# Editing an antibody against a nuclear transport factor 2 family protein

Target, from Pinirhizobacter soli: MKYLAVAAALLTLSVAHQGQAAESCVTATEHSEVAIQQLEESWSRAYWTGDTAFLQCLYAPKLLSADSRGKLTSKEDDIASSLKNRGKQWTSNQHAYQRTIKIFGNTAVATSFKGDDAHGFRVTDIYEYDGKQWHAIFSQDTKY

Starting antibody Fv, numbered sequentially along each chain: VH: QVQLVESGPGRVKPSQTLSLTCTVSGDSVSDIEYEWNWIRQPAGKELEWIGRIDSDGSTLYNPSLKSRVTISVDRSKNEFSLTLNSVTAADTAVYFCGRQYNADYFDYWGQGTLVTVSS VL: AIQMTQSPSTLSASVGDRVTITCRASQDIAYFLAWYQQKPGKAPKLLIYDISTLQSGVPTRFSGSGSGTEFTLTISSLQPDDFASYYCQQSLLYDTFGRGTKVEIK

All structures and binding effects here are computed predictions, not laboratory measurements.

## 1. Light L93G

Problem: Light L93, in CDR-L3, has no consistent target contact. Does L93G improve predicted binding?

Solution: No, it is a large regression, and the variant cannot be placed reliably on the target. Direct contacts do not explain this. The starting design remains the current lead.

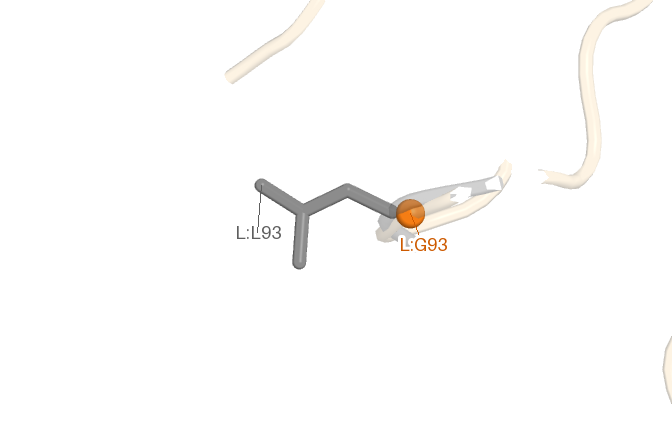
Light L93G overlaid on the earlier pose, old side chain gray and new orange, with no target residue (blue in these close-ups) near enough to draw. Only one of the repeated predictions is pictured each time, with dashes for its possible hydrogen bonds; only those that persist from model to model count as bonds in the text.

## 2. Light F32L

Problem: Light F32, in CDR-L1, rests against target helix residues A80, S81 and K84. Does F32L lose predicted affinity?

Solution: Yes, so F32 stays. Leucine reaches only K84, and the pose shifts. A broad ring probably covers this helical surface better.

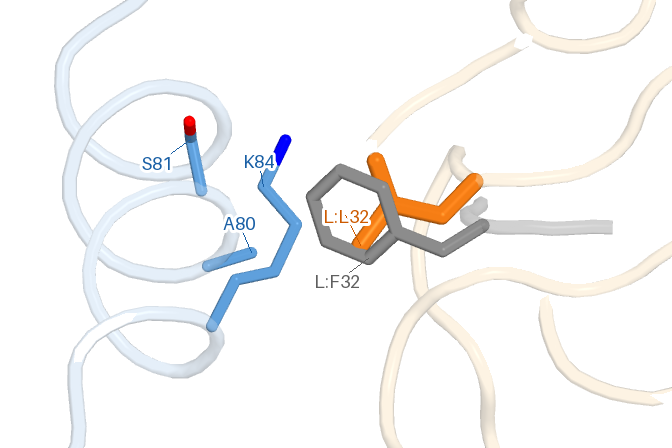
Light F32L with target A80, S81 and K84.

## 3. Light Y31R

Problem: Light Y31, in CDR-L1, lies against target D77. What is the predicted effect of Y31R on binding?

Solution: Positive, making this the current lead. Arginine also lies against D77. Its charge may suit the acidic neighbor, although no salt bridge appears.

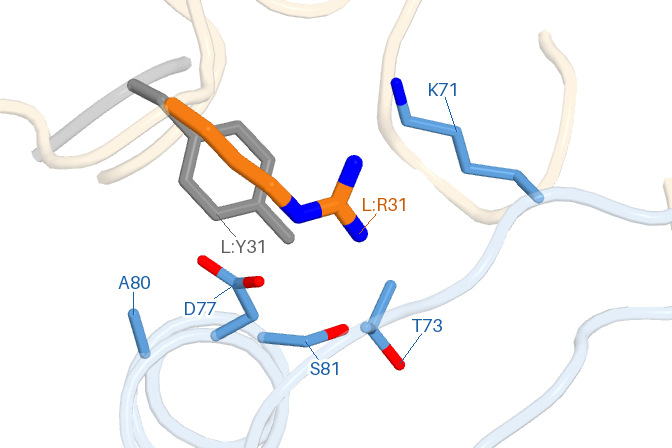
Light Y31R with target K71, T73, D77, A80 and S81.

## 4. Heavy D56F, light A30R/R31F

Problem: Heavy D56, in CDR-H2, grazes target N93 and Q94. Light A30 grazes target A80, and light R31 meets target D77. Is this variant expected to keep, gain or lose binding?

Solution: It is likely to gain, and all three edits enter the current lead. Heavy F56 contacts Q94, light R30 meets E76 and forms a salt bridge with D77, and light F31 covers K71, T73 and D77. Charge pairing and broader packing may both help, but this comparison cannot divide the credit.

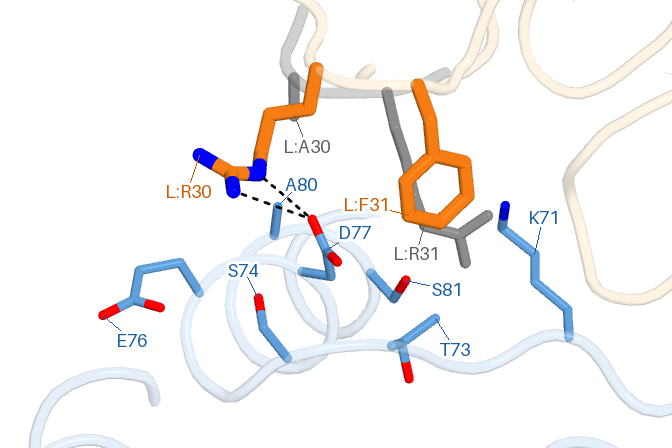
Light A30R/R31F with target K71, T73, E76, D77 and nearby residues.

## 5. Heavy N102G

Problem: Heavy N102, in CDR-H3, only brushes target K84. Does N102G improve modelled binding?

Solution: Yes, and it joins the current lead. Glycine also just brushes K84, but heavy E35 gains a salt bridge to target K88, and heavy F56 reaches target W48. Meanwhile, heavy R52 nears the like-charged K88, and heavy Y34, R99 and D107 part from target R69. Glycine's flexibility may let the interface resettle.

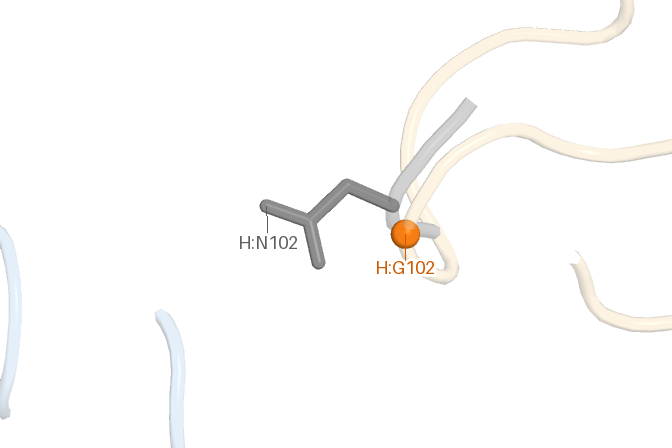
Heavy N102G, with no target residue near enough to draw.

## 6. Heavy Y101F

Problem: Heavy Y101, in CDR-H3, hydrogen-bonds to target S68 and leans on target R69. Does Y101F lose predicted affinity?

Solution: No, it is roughly preserved, and the current lead stands. Phenylalanine keeps the R69 contact without the hydrogen bond, suggesting the hydroxyl adds little.

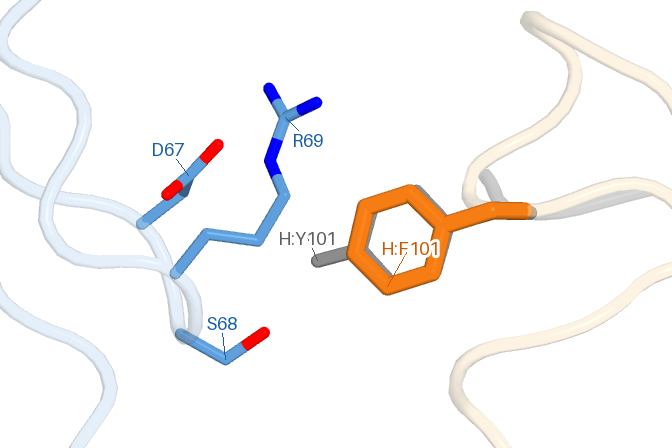
Heavy Y101F with target D67, S68 and R69.

## 7. Heavy L60I/Y101F, light L93G

Problem: Heavy L60, in CDR-H2, touches target G87, heavy Y101 contacts target S68 and R69, and light L93 now skims target L83. What is the predicted effect of these edits?

Solution: Neutral, so none is kept. Heavy I60 meets K88, heavy F101 retains R69, and light G93 has no lasting contact. L93G's earlier penalty does not recur, so it seems to depend on the surrounding sequence.

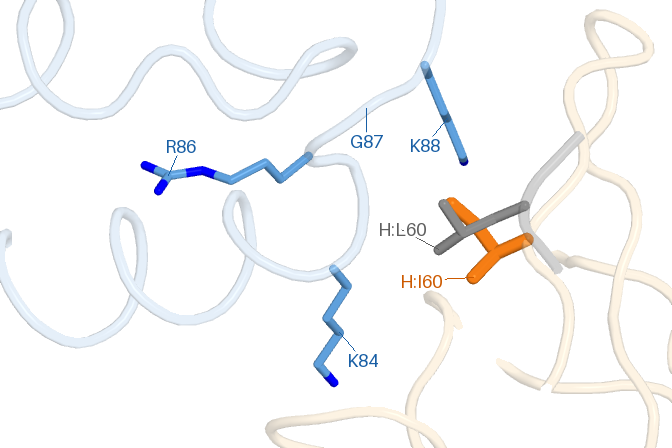
Heavy L60I with target K84, R86, G87 and K88.

## 8. Heavy F56D

Problem: Heavy F56 nestles against target W48, N93 and Q94. Is restoring aspartate expected to keep, gain or lose binding?

Solution: It is likely to lose, so F56 stays. Aspartate only grazes target H95, while heavy E35 and S58 lose their bonds to target K88 and Q89. A short, charged side chain probably suits this uncharged patch poorly.

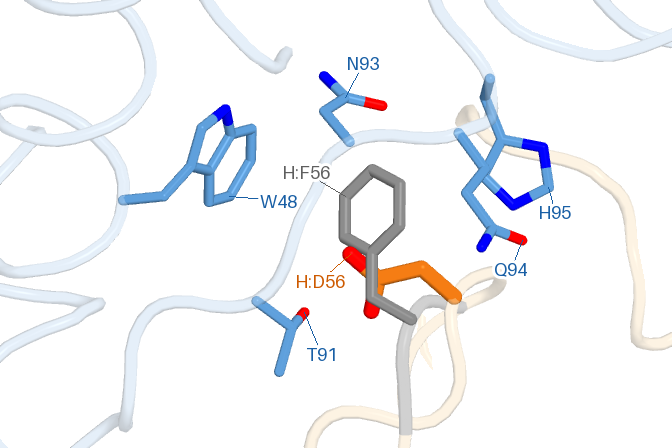
Heavy F56D with target W48, T91, N93, Q94 and H95.

## 9. Heavy E33D/F56H, light F31H

Problem: Heavy E33, in CDR-H1, hydrogen-bonds to target S68, touches F121 and forms a salt bridge with K143. Heavy F56 covers target W48, N93 and Q94, and light F31 covers target K71, T73 and D77. Does this variant improve predicted binding?

Solution: No, it is a regression and is dropped. Heavy D33 keeps both polar bonds. Heavy H56 retains W48 and Q94 and adds hydrogen bonds involving backbone with T91 and N93. Light H31 loses steady contact, a plausible cause that is not tested alone.

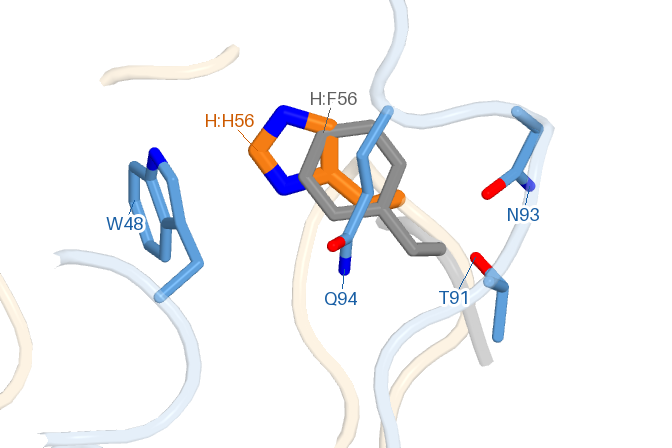
Heavy F56H with target W48, T91, N93 and Q94.

## 10. Heavy S30N

Problem: Heavy S30, in CDR-H1, skims target D116. Does S30N lose computed affinity?

Solution: No, it is about the same, and the current lead stands. Asparagine only brushes D116 and target H119, probably too lightly to matter.

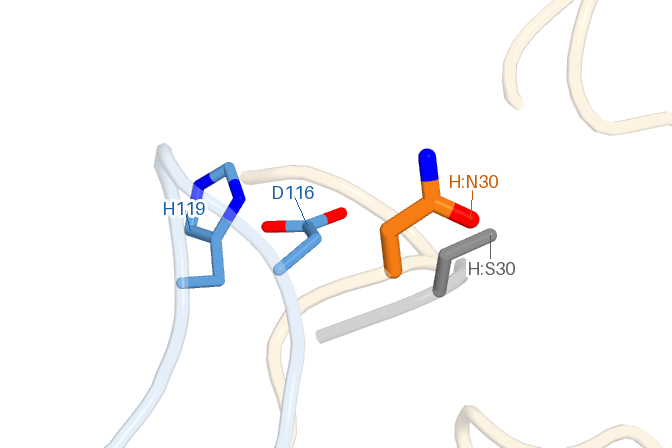
Heavy S30N with target D116 and H119.

## 11. Heavy R52I/S58N, light L92F

Problem: In CDR-H2, heavy R52 hydrogen-bonds to the target K84 backbone, near the like-charged K88. Heavy S58 touches K88 and bonds to the target Q89 backbone. Light L92 rests on target A80 and L83. What is the predicted effect of these edits?

Solution: Strongly negative, so all are discarded. Heavy I52 loses contact, heavy N58 keeps the Q89 bond, and light F92 retains only L83. Light S91 also loses a hydrogen bond to K84. Weaker anchoring of K84 may contribute, though no single edit can be blamed.

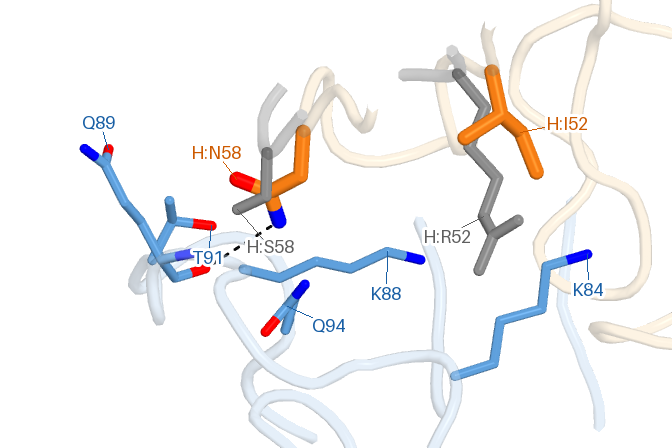
Heavy R52I/S58N with target K84, K88, Q89, T91 and Q94.

## 12. Heavy E33R/F56A, light R30D

Problem: Heavy E33 and light R30 form salt bridges with target K143 and D77, respectively. Heavy F56 covers target W48, N93 and Q94. Is this variant expected to keep, gain or lose binding?

Solution: It is likely to keep it, and the current lead stands. Both salt bridges become like-charge encounters, and heavy A56 touches only Q94. Light L92 gains a backbone hydrogen bond with target K84, but the contacts do not readily explain such tolerance.

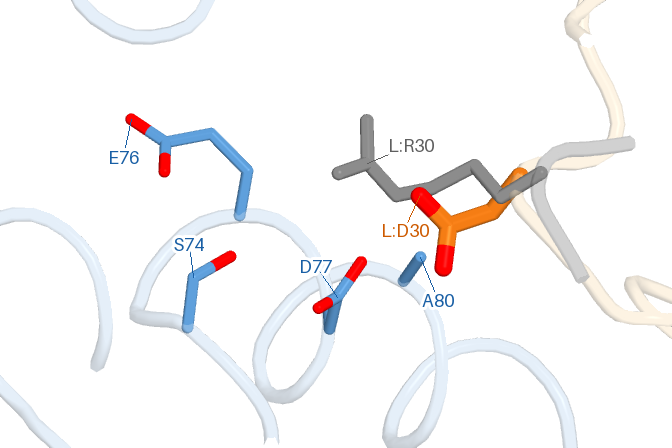
Light R30D with target S74, E76, D77 and A80.

## 13. Heavy Y101S/Y105F, light R30Y

Problem: In CDR-H3, heavy Y101 contacts target S68 and R69, and heavy Y105 hydrogen-bonds to R69. Light R30 meets target E76 and D77. Does this variant improve predicted binding?

Solution: No, it is neither better nor worse, and is not adopted. Heavy S101 loses contact, heavy F105 lies against R69, and light Y30 meets target A80. The lost polar bonds may be dispensable, or offset by new packing.

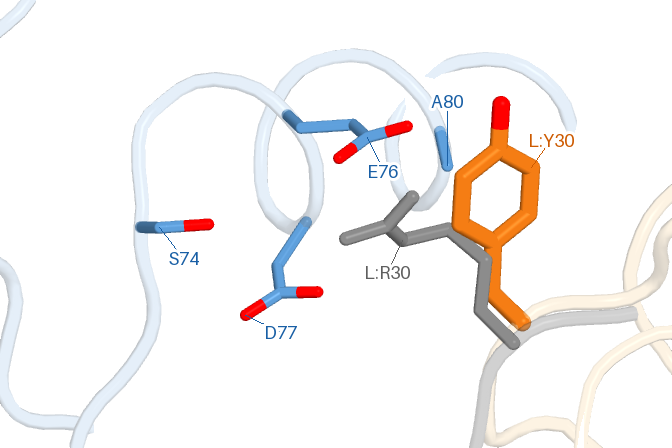
Light R30Y with target S74, E76, D77 and A80.

## 14. Heavy L60W

Problem: Heavy L60 touches G87 in a target loop. Does L60W lose predicted affinity?

Solution: Yes, by a wide margin, so L60 stays. Tryptophan contacts target K84, N85, R86 and K88 and bonds to the K84 backbone. However, heavy R52 loses its bond to that backbone, and heavy E35 loses its K88 salt bridge. The bulky ring probably displaces better interactions.

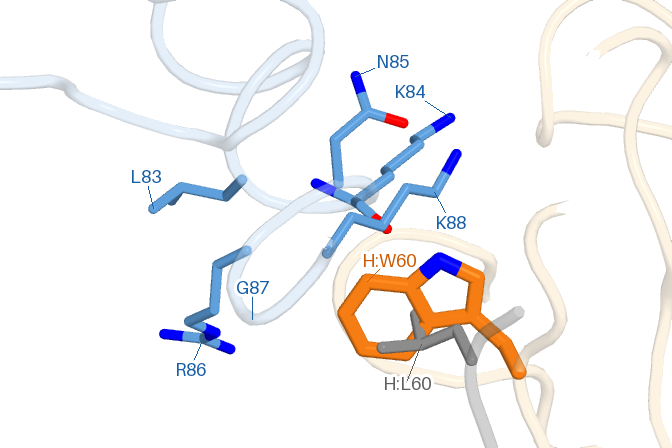
Heavy L60W with target residues L83 through K88.

## 15. Heavy A103S

Problem: Heavy A103, in CDR-H3, touches target K84 and hydrogen-bonds to it through the backbone. What is the predicted effect of A103S?

Solution: Negative, so A103 stays. Serine keeps both contacts, but heavy E35 and S58 lose their bonds to target K88 and Q89. The added hydroxyl may subtly change how the antibody sits.

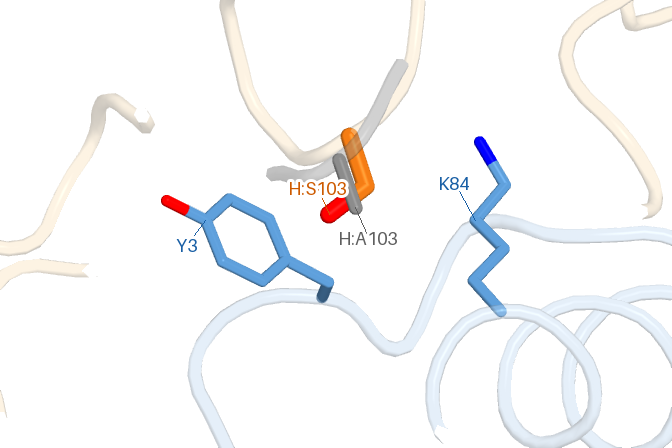
Heavy A103S with target Y3 and K84.

## What this target wants

The best design is variant 5, carrying heavy D56F/N102G and light A30R/Y31F. It is predicted to bind far better than the start, with a confidently modelled interface.

Final sequence: VH: QVQLVESGPGRVKPSQTLSLTCTVSGDSVSDIEYEWNWIRQPAGKELEWIGRIDSFGSTLYNPSLKSRVTISVDRSKNEFSLTLNSVTAADTAVYFCGRQYGADYFDYWGQGTLVTVSS VL: AIQMTQSPSTLSASVGDRVTITCRASQDIRFFLAWYQQKPGKAPKLLIYDISTLQSGVPTRFSGSGSGTEFTLTISSLQPDDFASYYCQQSLLYDTFGRGTKVEIK

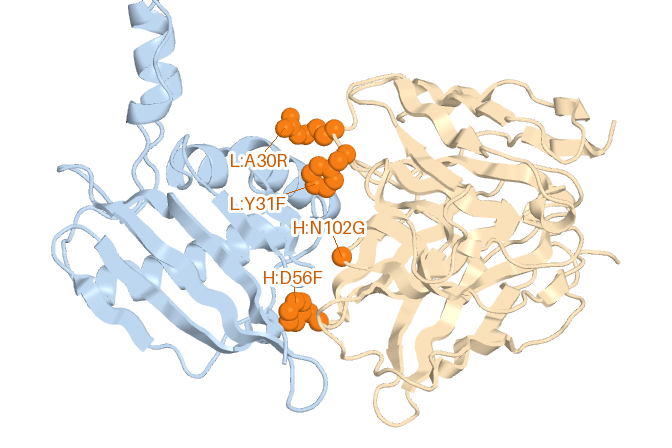
The final complex, target pale blue and binder pale orange, with side chains that differ from the start as orange spheres.

The predictions favor aromatic packing along the target's D77–K84 stretch, from phenylalanines at light 31 and 32. Heavy 56 does better with phenylalanine than aspartate beside target W48, although alanine passes in one combination. CDR-H3 favors glycine at heavy 102 and alanine at 103.

Target K84 and K88 appear central. The favored arrangement has heavy R52, heavy A103 and light S91 hydrogen-bonding to K84, acidic heavy E35 and D54 pairing with K88, and a medium aliphatic residue at heavy 60. The salt bridges from heavy 33 and light 30, and the heavy Y101 hydroxyl, appear more negotiable.

The predictions argue against leucine at light 32, tryptophan at heavy 60, serine at heavy 103 and, in the starting sequence, glycine at light 93. Extra contacts seem a poor trade when they disturb those around target K84 and K88.